Substitutions in an antibody Fv against a bacterial MBF1-like protein

The target is a putative transcription factor, an MBF1-like protein from bacteria.

Target sequence: MTYLGRRIRELREAKGFLLRQVAAYIEADTALVSKLERGERKAQKNQLKKIAAFLEVDEKELELLWLADKIIDDIDQEPQGLNALNFVQGELAK

Starting Fv, numbered sequentially along each chain: VH: EVQLVESGGGLVQPGGSLRLSCAASGFTVSDFSMHWVRQAPGKGLEWVGALYRKGNTRYNSNLKSRFTISRDTSKNTVYLQMNSLRAEDTAVYYCARVDTRYSSFTFDYWGQGTLVTVSS VL: DIQMTQSPSSLSASVGDRVTITCRASESIIFYVSWYQQKPGKAPKLLIYNAYNLQSGVPSRFSGSGSGTDFTLTISSLQPEDFATYYCKQNYYVPLTFGQGTKVEIK

Folding the sequences together gives this model.
């Protein structure tokens, strides 16, 4: 389960929407939306915009989690992962 | 200027019904999610439920489905229908707005509240 | 349901004091917390959203911090108008739940 996928599912359920409603809005089948929620499919940035619009949430919230999942995927199980993150944070804060 | 004004509170017998109104100005109610929150005298805040922009609703399951939220866009007003009222429903009822451009569930504006007293 | 536990339930402080209020969620809410100020007889007023972001019009002496389950509201130099009750609320999942409140009183 990814942070993005979990959050999409939680927002959808918290607001009472069905998988097929999201799927219809983003012009995809329900299997795709289900895979996105379970983290079995990576979301595209354009899909984030459509999903956020349907769920009536800030796209930036979903984008944050989408980026976090990608970073975690890259550094998970890497001995230097946290050190690399600290370095990058220092460089981007400049 | 955004403003929310609740009305319709008052004294009601147990088992009775009451409809609260939340009149909005400075924005269109159907463009935001609108929520109800209550506060028993001297107590904390309790979320009652929400009406989202698409018209779907969610309620605090702890309230046993006795309340219904609706809106009338022609009057720019949100309603809370309360049925089978009990003494523990005695509270000030607030309506609150969420601007989803900033947050999914943050209440940026609140009304002044309307008092509901359930007493025999 | 996600329970929010505030600490302390009340405190006494003098003008100029640094005041810290904490809120703990029963499960991780990442950073999805908001803070509200309520004065007697008035509706709550939004101070901070998403743990860190100061709402427009709120004085800069208010700040928020934390992530996961532990969150803090800080008033760097307490002013007379800050004597009120403060609530945290989780913004993560329904039912939306508030902490029990922290009453800040004049010493």
């Amino acid at each position: 389960m990814t942070y993005l996928g979990r959050r999409i599912r939680e927002l959808r359920e918290a607001k009472g929407f069905l998988l097929r409603q999201v799927a219809a809005y983003i012009e995809a089948d329900t299997a795709l939306v289900s895979k996105l929620e379970r983290g079995e499919r990576k979301a595209q940035k354009n899909q984030l915009k459509k999903i956020a619009a349907f769920l009536e949430v800030d796209e930036k919230e979903l984008e944050l989690l989408w980026l976090a999942d990608k970073i975690i995927d890259d550094i998970d199980q890497e001995p230097q992962g946290l050190n690399a993150l600290n370095f990058v944070q220092g460089e981007l804060a400049k | 200027e955004v403003q929310l004004v609740e009305s319709g509170g008052g004294l009601v017998q147990p088992g009775g019904s009451l409809r609260l109104s939340c009149a909005a100005s400075g924005f269109t109610v159907s463009d935001f999610s609108m929520h109800w929150v209550r506060q028993a005298p001297g107590k904390g805040l309790e979320w009652v439920g929400a009406l989202y922009r698409k018209g779907n609703t969610r309620y605090n399951s702890n309230l046993k489905s006795r309340f219904t939220i609706s809106r009338d866009t022609s009057k720019n007003t949100v309603y809370l229908q309360m049925n089978s009222l009990r003494a523990e429903d005695t509270a000030v009822y607030y309506c609150a707005r969420v601007d989803t451009r900033y947050s999914s569930f943050t209440f940026d504006y609140w009304g002044q509240g309307t008092l509901v007293t359930v007493s025999s | 349901d996600i329970q929010m536990t505030q600490s302390p339930s009340s405190l006494s402080a003098s003008v100029g004091d640094r005041v810290t209020i904490t809120c703990r969620a029963s499960e991780s809410i990442i950073f999805y917390v908001s803070w509200y100020q309520q004065k007697p007889g008035k509706a709550p007023k939004l101070l901070i959203y998403n743990a860190y972001n100061l709402q427009s019009g709120v004085p800069s002496r208010f700040s928020g911090s934390g992530s996961g389950t532990d969150f803090t509201l800080t008033i760097s130099s307490l002013q007379p108008e800050d004597f009120a009750t403060y609530y945290c609320k989780q913004n993560y999942y329904v039912p939306l739940t508030f902490g029990q409140g922290t009453k800040v009183e004049i010493k």

All structures and binding outcomes here are computational predictions, not measurements.

1. The first variant changes Y to F at VH position 52 and R to M at VH position 53, where the original CDR-H2 residues rest against target K15 and E56, respectively. The pair is predicted to improve binding and becomes the baseline. Both contacts persist, as does the backbone hydrogen bond from VH position 53 to target E56, so the contacts do not explain the gain.

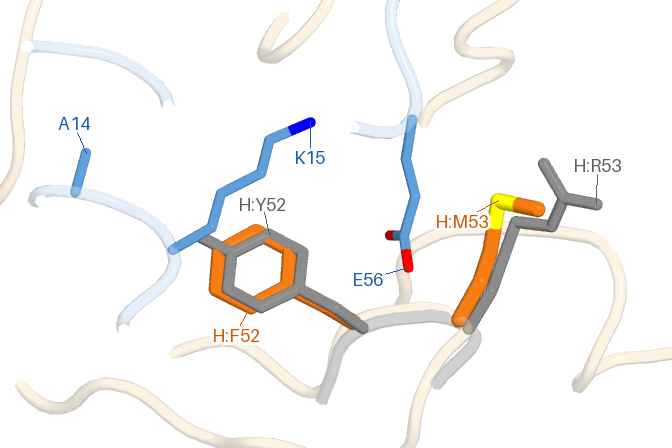
VH Y52 to F and R53 to M near target K15 and E56, with old side chains gray, new ones orange and target residues blue. Only one of the repeated predictions is pictured each time, with dashes for its possible hydrogen bonds; the text follows the consensus of the predictions, so the two can differ.

2. In CDR-H3, T to V at VH position 100 replaces a residue that touches target E56 and pairs backbones with target D58. Predicted binding is essentially unchanged, and the baseline stays. Valine keeps both interactions, which suggests the threonine hydroxyl contributes little.

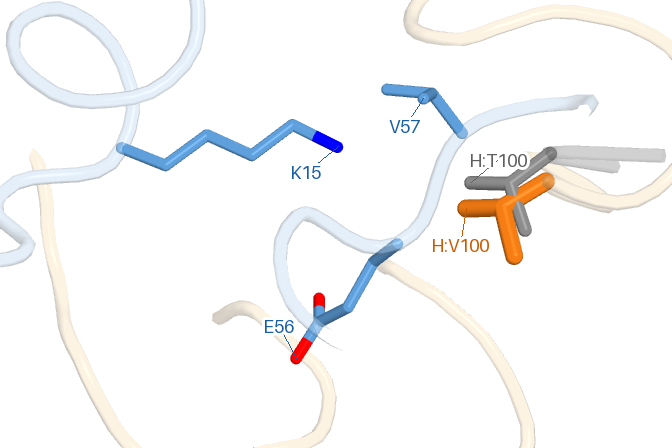
VH T100 to V beside target E56 and V57.

3. Y to T at VL position 93 removes a CDR-L3 ring lying across target E10, E13 and A14. This is expected to enhance affinity and is carried forward. Threonine gives up that packing and hydrogen-bonds to target E10. A small polar group probably suits this acidic stretch of helix better than a bulky ring.

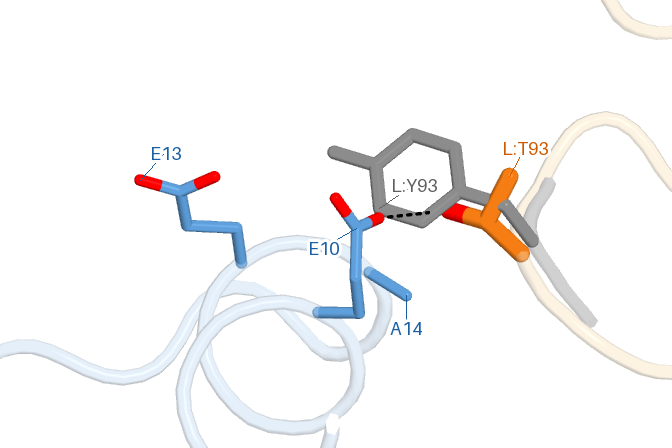
VL Y93 to T with target E10, E13 and A14.

4. N to D at VL position 91 puts a charge on a CDR-L3 residue that only grazes target R7. Expected affinity holds level, so asparagine stays. The aspartate remains at the edge of target R7, apparently not placed to form a salt bridge.

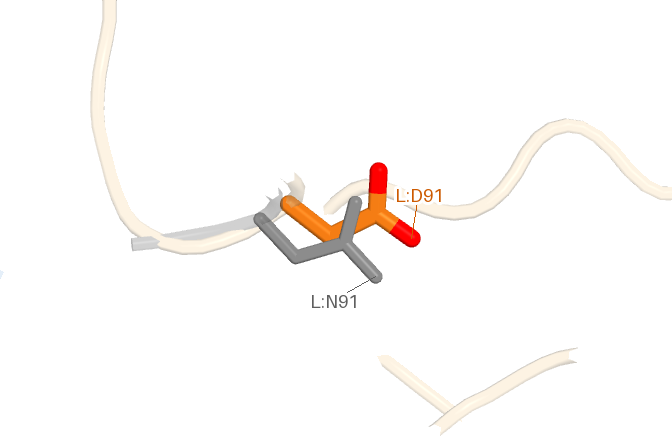
VL N91 to D, with no target residue near enough to draw.

5. This variant combines I to R at VL position 30 with Y to W at VL position 92. The CDR-L1 isoleucine touches target Y3, while the CDR-L3 tyrosine lies against target E10 and bonds through its backbone to target R7. Little change in binding is predicted, and neither is kept. Arginine adds a hydrogen bond to the backbone of target Y3, and tryptophan spreads over target R6, R7 and E10. However, VL F31 loses target L65, which may offset these additions.

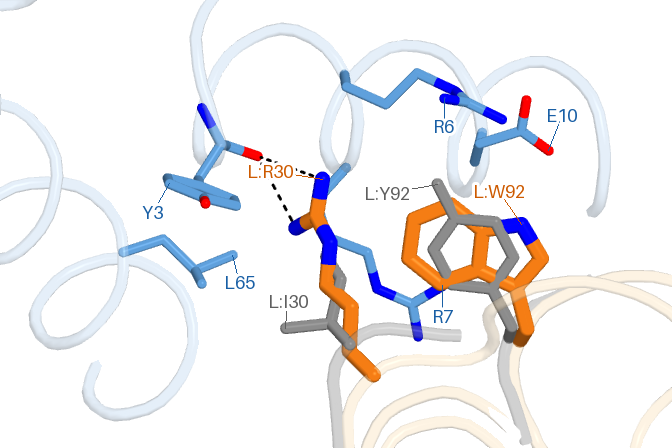
VL Y92 to W and I30 to R among target Y3, R6, R7 and E10.

6. S to Y at VH position 104 comes with Y to E at VL position 32. The CDR-H3 serine only brushes the target in this baseline, whereas the CDR-L1 tyrosine sits against target R7 and E61 and hydrogen-bonds to the latter. The variant is predicted to impair binding severely and is dropped. The new VH tyrosine reaches target L11, V57, E61 and L62. The glutamate forms a salt bridge with target R7 but also lies close to target E61. That repulsion and the lost VL ring are plausible causes, though the bulk added in VH could share the blame.

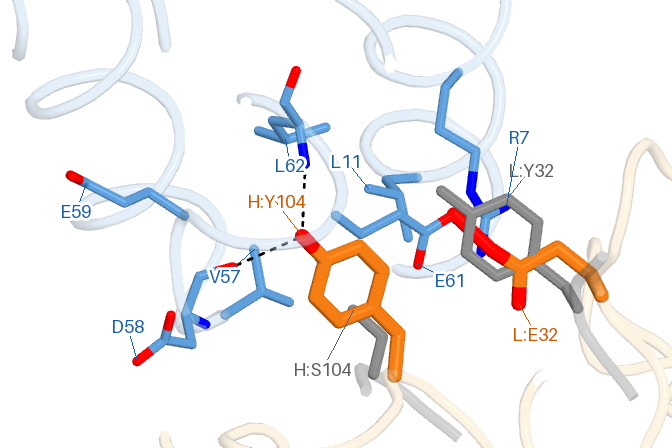
VH S104 to Y and VL Y32 to E with target R7, L11, V57, E61 and L62.

7. N to H at VH position 56 is paired with T to N at VL position 93. The CDR-H2 asparagine hydrogen-bonds to the backbone of target K15 and leans on target F17, and the threonine bonds to target E10. Expected affinity falls sharply, so the baseline stands. The model cannot place this variant reliably, leaving no new contacts to interpret. Either original hydrogen bond may depend on a precise side-chain shape.

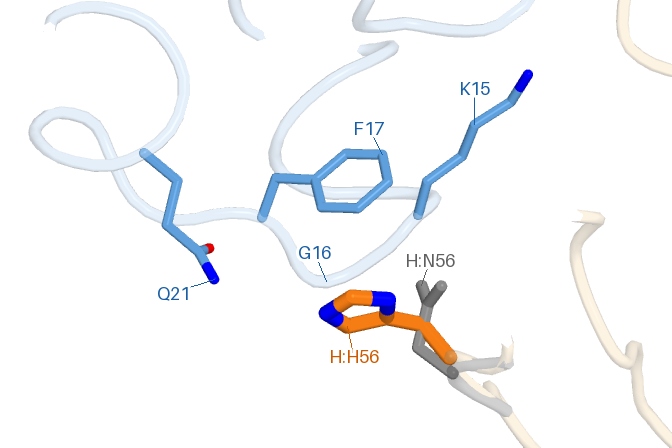
VH N56 to H near target K15, G16 and F17.

8. Next come R to K at VH position 58 and S to D at VL position 28. The CDR-H2 arginine touches target A14 and bonds to the backbones of target E13 and A14, while the CDR-L1 serine has no stable partner. Together they are predicted to improve binding, and both enter the baseline. Lysine keeps only the packing on target A14, but aspartate gains a salt bridge to target R6. Nearby, VL I30 now meets target R6, and the VL N91 backbone bonds to target R7. The new charge pair is a likely contributor, although it is not tested alone.

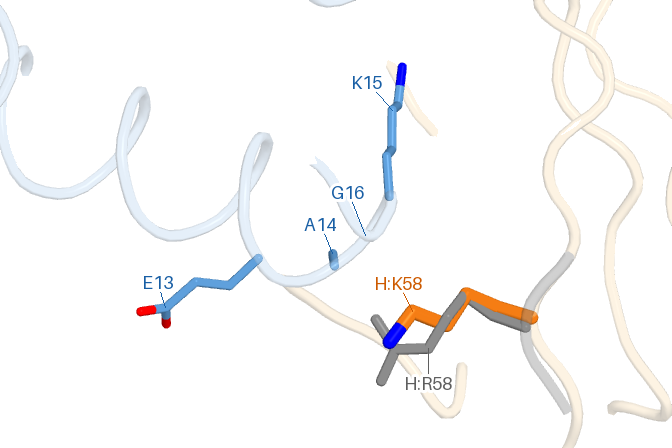
VH R58 to K beside target E13, A14 and K15.

9. K to R at VH position 58 is combined with S to D at VH position 104. The lysine rests on target A14, and in this baseline the serine hydrogen-bonds to target E61. Binding is predicted to stay about the same, so neither is adopted. Arginine recovers its bonds to the target backbone, while aspartate trades target E61 for a salt bridge with target K15 and contact with target V57. VL N91 loses its bond to target R7, so gains and losses may cancel.

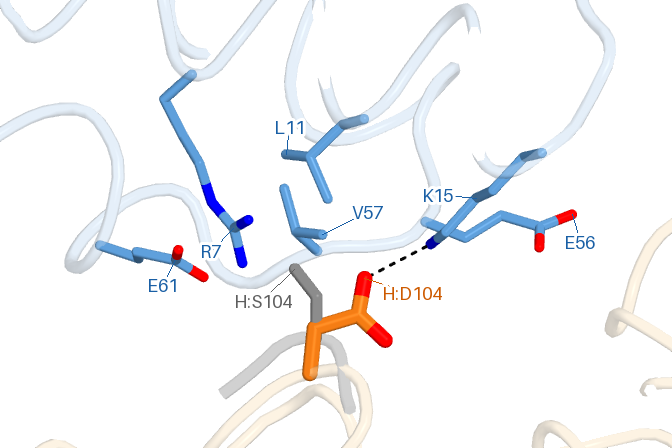
VH S104 to D with target K15, V57 and E61.

10. Within CDR-L1, D to N at VL position 28 and Y to N at VL position 32 replace the partner of target R6 and the ring against target R7 and E61. This is expected to reduce affinity and is set aside. VL N28 finds no lasting contact, and VL N32 keeps the hydrogen bond to target E61 without the packing. The missing charge, the missing ring or both probably account for the decline.

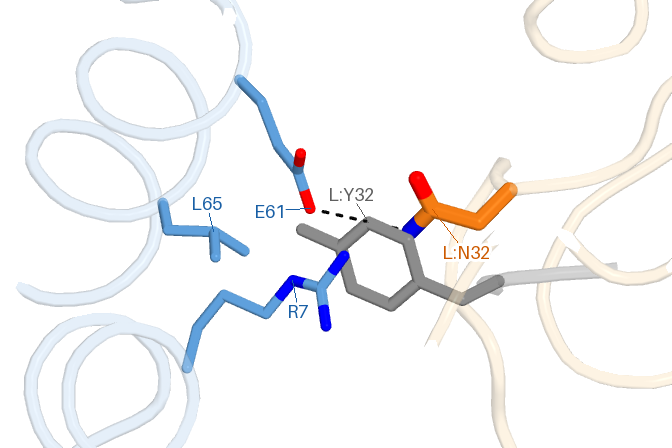
VL Y32 to N near target R7, E61 and L65.

11. S to N at VH position 104 accompanies V to L at VL position 94. The serine bonds to target E61, and the CDR-L3 valine touches target A14. The prediction is impaired binding, and the baseline is retained. Asparagine bonds to target K15 instead and contacts target L11 and V57. Leucine still meets target A14, but VH K58 and F105 both lose it, so the larger side chains may shift their neighbours.

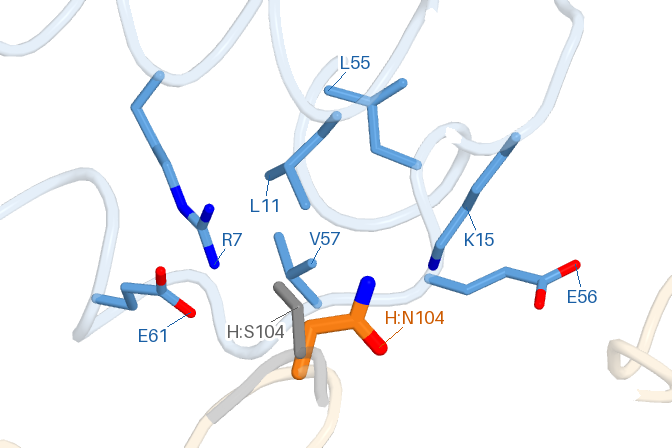
VH S104 to N among target L11, K15, V57 and E61.

12. S to G at VH position 104 and Y to R at VL position 32 replace both hydrogen-bond partners of target E61. A large reduction in affinity is expected, and neither is kept. Glycine hardly reaches the target. Arginine forms a salt bridge with target E61 but brings positive charge close to target R7. This mirrors variant 6 and suggests that a site flanked by opposite charges suits a neutral ring better than either charge.

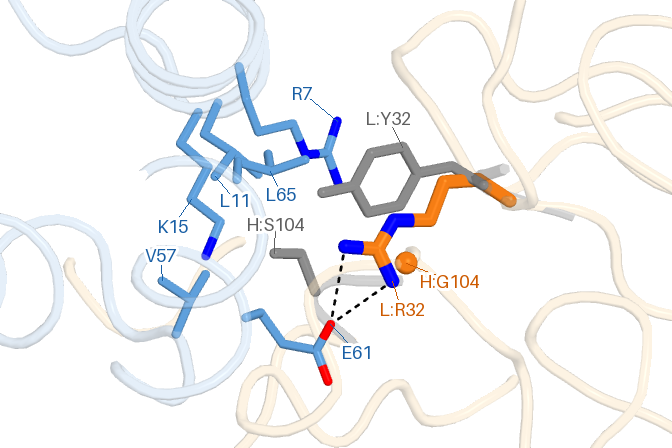
VL Y32 to R and VH S104 to G with target R7 and E61.

13. T to F at VH position 100, where threonine touches target E56, is tried with Y to R at VL position 32, where tyrosine spans target R7 and E61. The pair is predicted to impair binding greatly and is discarded. Phenylalanine adds contact with target V57 and a backbone bond to target D58. Arginine again pairs with target E61, but the packing on target R7 is gone, and VL T93 loses its bond to target E10. Loss of the tyrosine is the likeliest common thread with variants 6, 10 and 12.

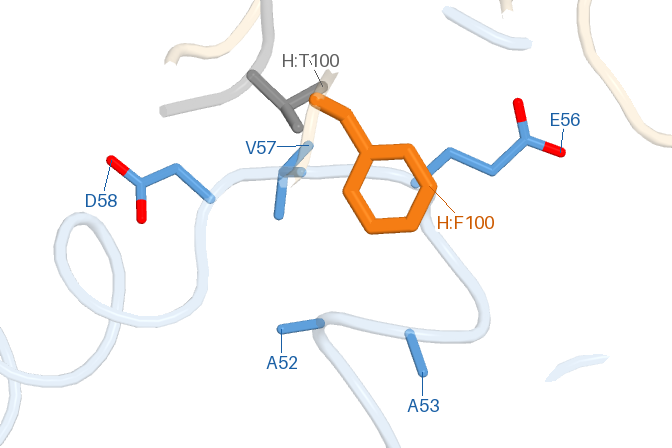
VH T100 to F beside target E56, V57 and D58.

14. R to K at VH position 101 is joined by I to T at VL position 30. The CDR-H3 arginine only skims target D58, while the isoleucine lies against target Y3 and R6. The substitutions are expected to reduce affinity, so the baseline stays. Lysine remains peripheral, and threonine holds target Y3 but loses target R6. Its smaller nonpolar surface may be the cause, though an effect of the lysine cannot be excluded.

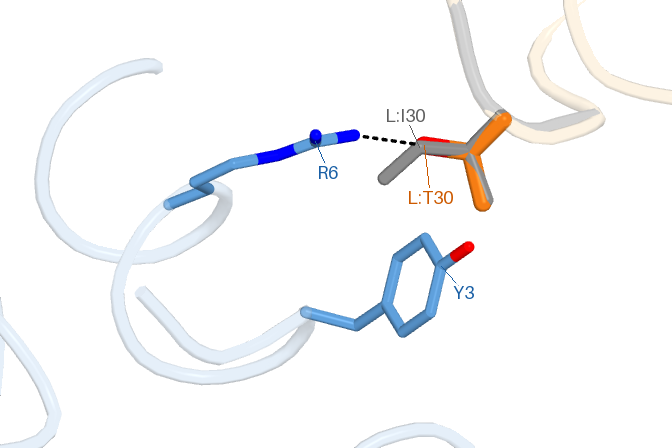
VL I30 to T with target Y3 and R6.

15. In CDR-H2, M to Q at VH position 53 and K to R at VH position 58 alter residues touching target E56 and A14, respectively. Predicted affinity is much as before, and neither is carried forward. Arginine again bonds to the backbones of target E13 and A14. Glutamine still touches target E56, but VH positions 53 and 54 lose their backbone bonds to it, perhaps making an even trade.

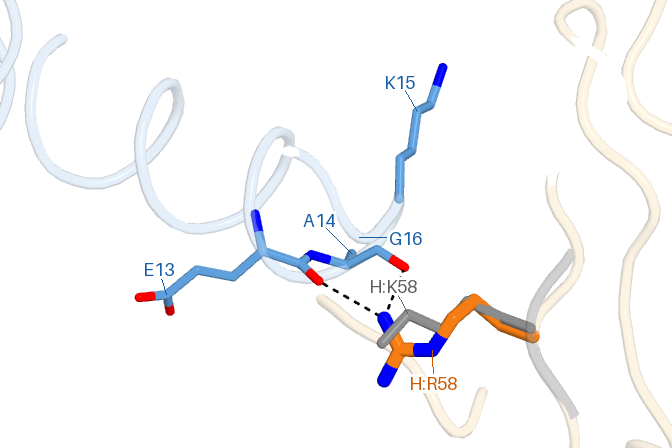
VH K58 to R near target E13, A14 and K15.

The best design overall is variant 8: VH: EVQLVESGGGLVQPGGSLRLSCAASGFTVSDFSMHWVRQAPGKGLEWVGALFMKGNTKYNSNLKSRFTISRDTSKNTVYLQMNSLRAEDTAVYYCARVDTRYSSFTFDYWGQGTLVTVSS VL: DIQMTQSPSSLSASVGDRVTITCRASEDIIFYVSWYQQKPGKAPKLLIYNAYNLQSGVPSRFSGSGSGTDFTLTISSLQPEDFATYYCKQNYTVPLTFGQGTKVEIK

It carries VH F52, M53 and K58 with VL D28 and T93. It is predicted to bind far better than the starting Fv, with moderate confidence in the modelled interface.

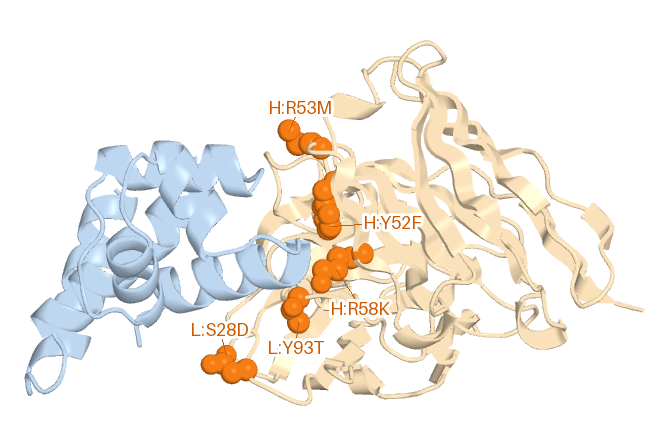
The final complex, with the target pale blue, the binder pale orange and side chains that differ from the start as orange spheres.

On VL, the predictions favor an acid at position 28 for target R6, isoleucine at 30 against target Y3 and R6, and tyrosine at 32 across target R7 and E61. They also favor a small hydroxyl-bearing residue at VL 93 for target E10, the only gain traced to a single substitution. Aromatic VL F31 covers target L64 and L65, and VL Y92 engages target R6, R7 and E10.

On VH, the favored design sets F52 and F105 against target K15, pairs K54 with target E56, and uses N56 for the backbone of target K15 and S104 for target E61. VH position 100 accepts threonine or valine, and VH 58 appears to accept lysine or arginine.

The predictions argue most consistently against replacing VL Y32, especially with a charged residue. They also disfavor histidine at VH 56 with asparagine at VL 93, and asparagine at VH 104 with leucine at VL 94. All these warnings come from paired substitutions, so individual blame remains an inference.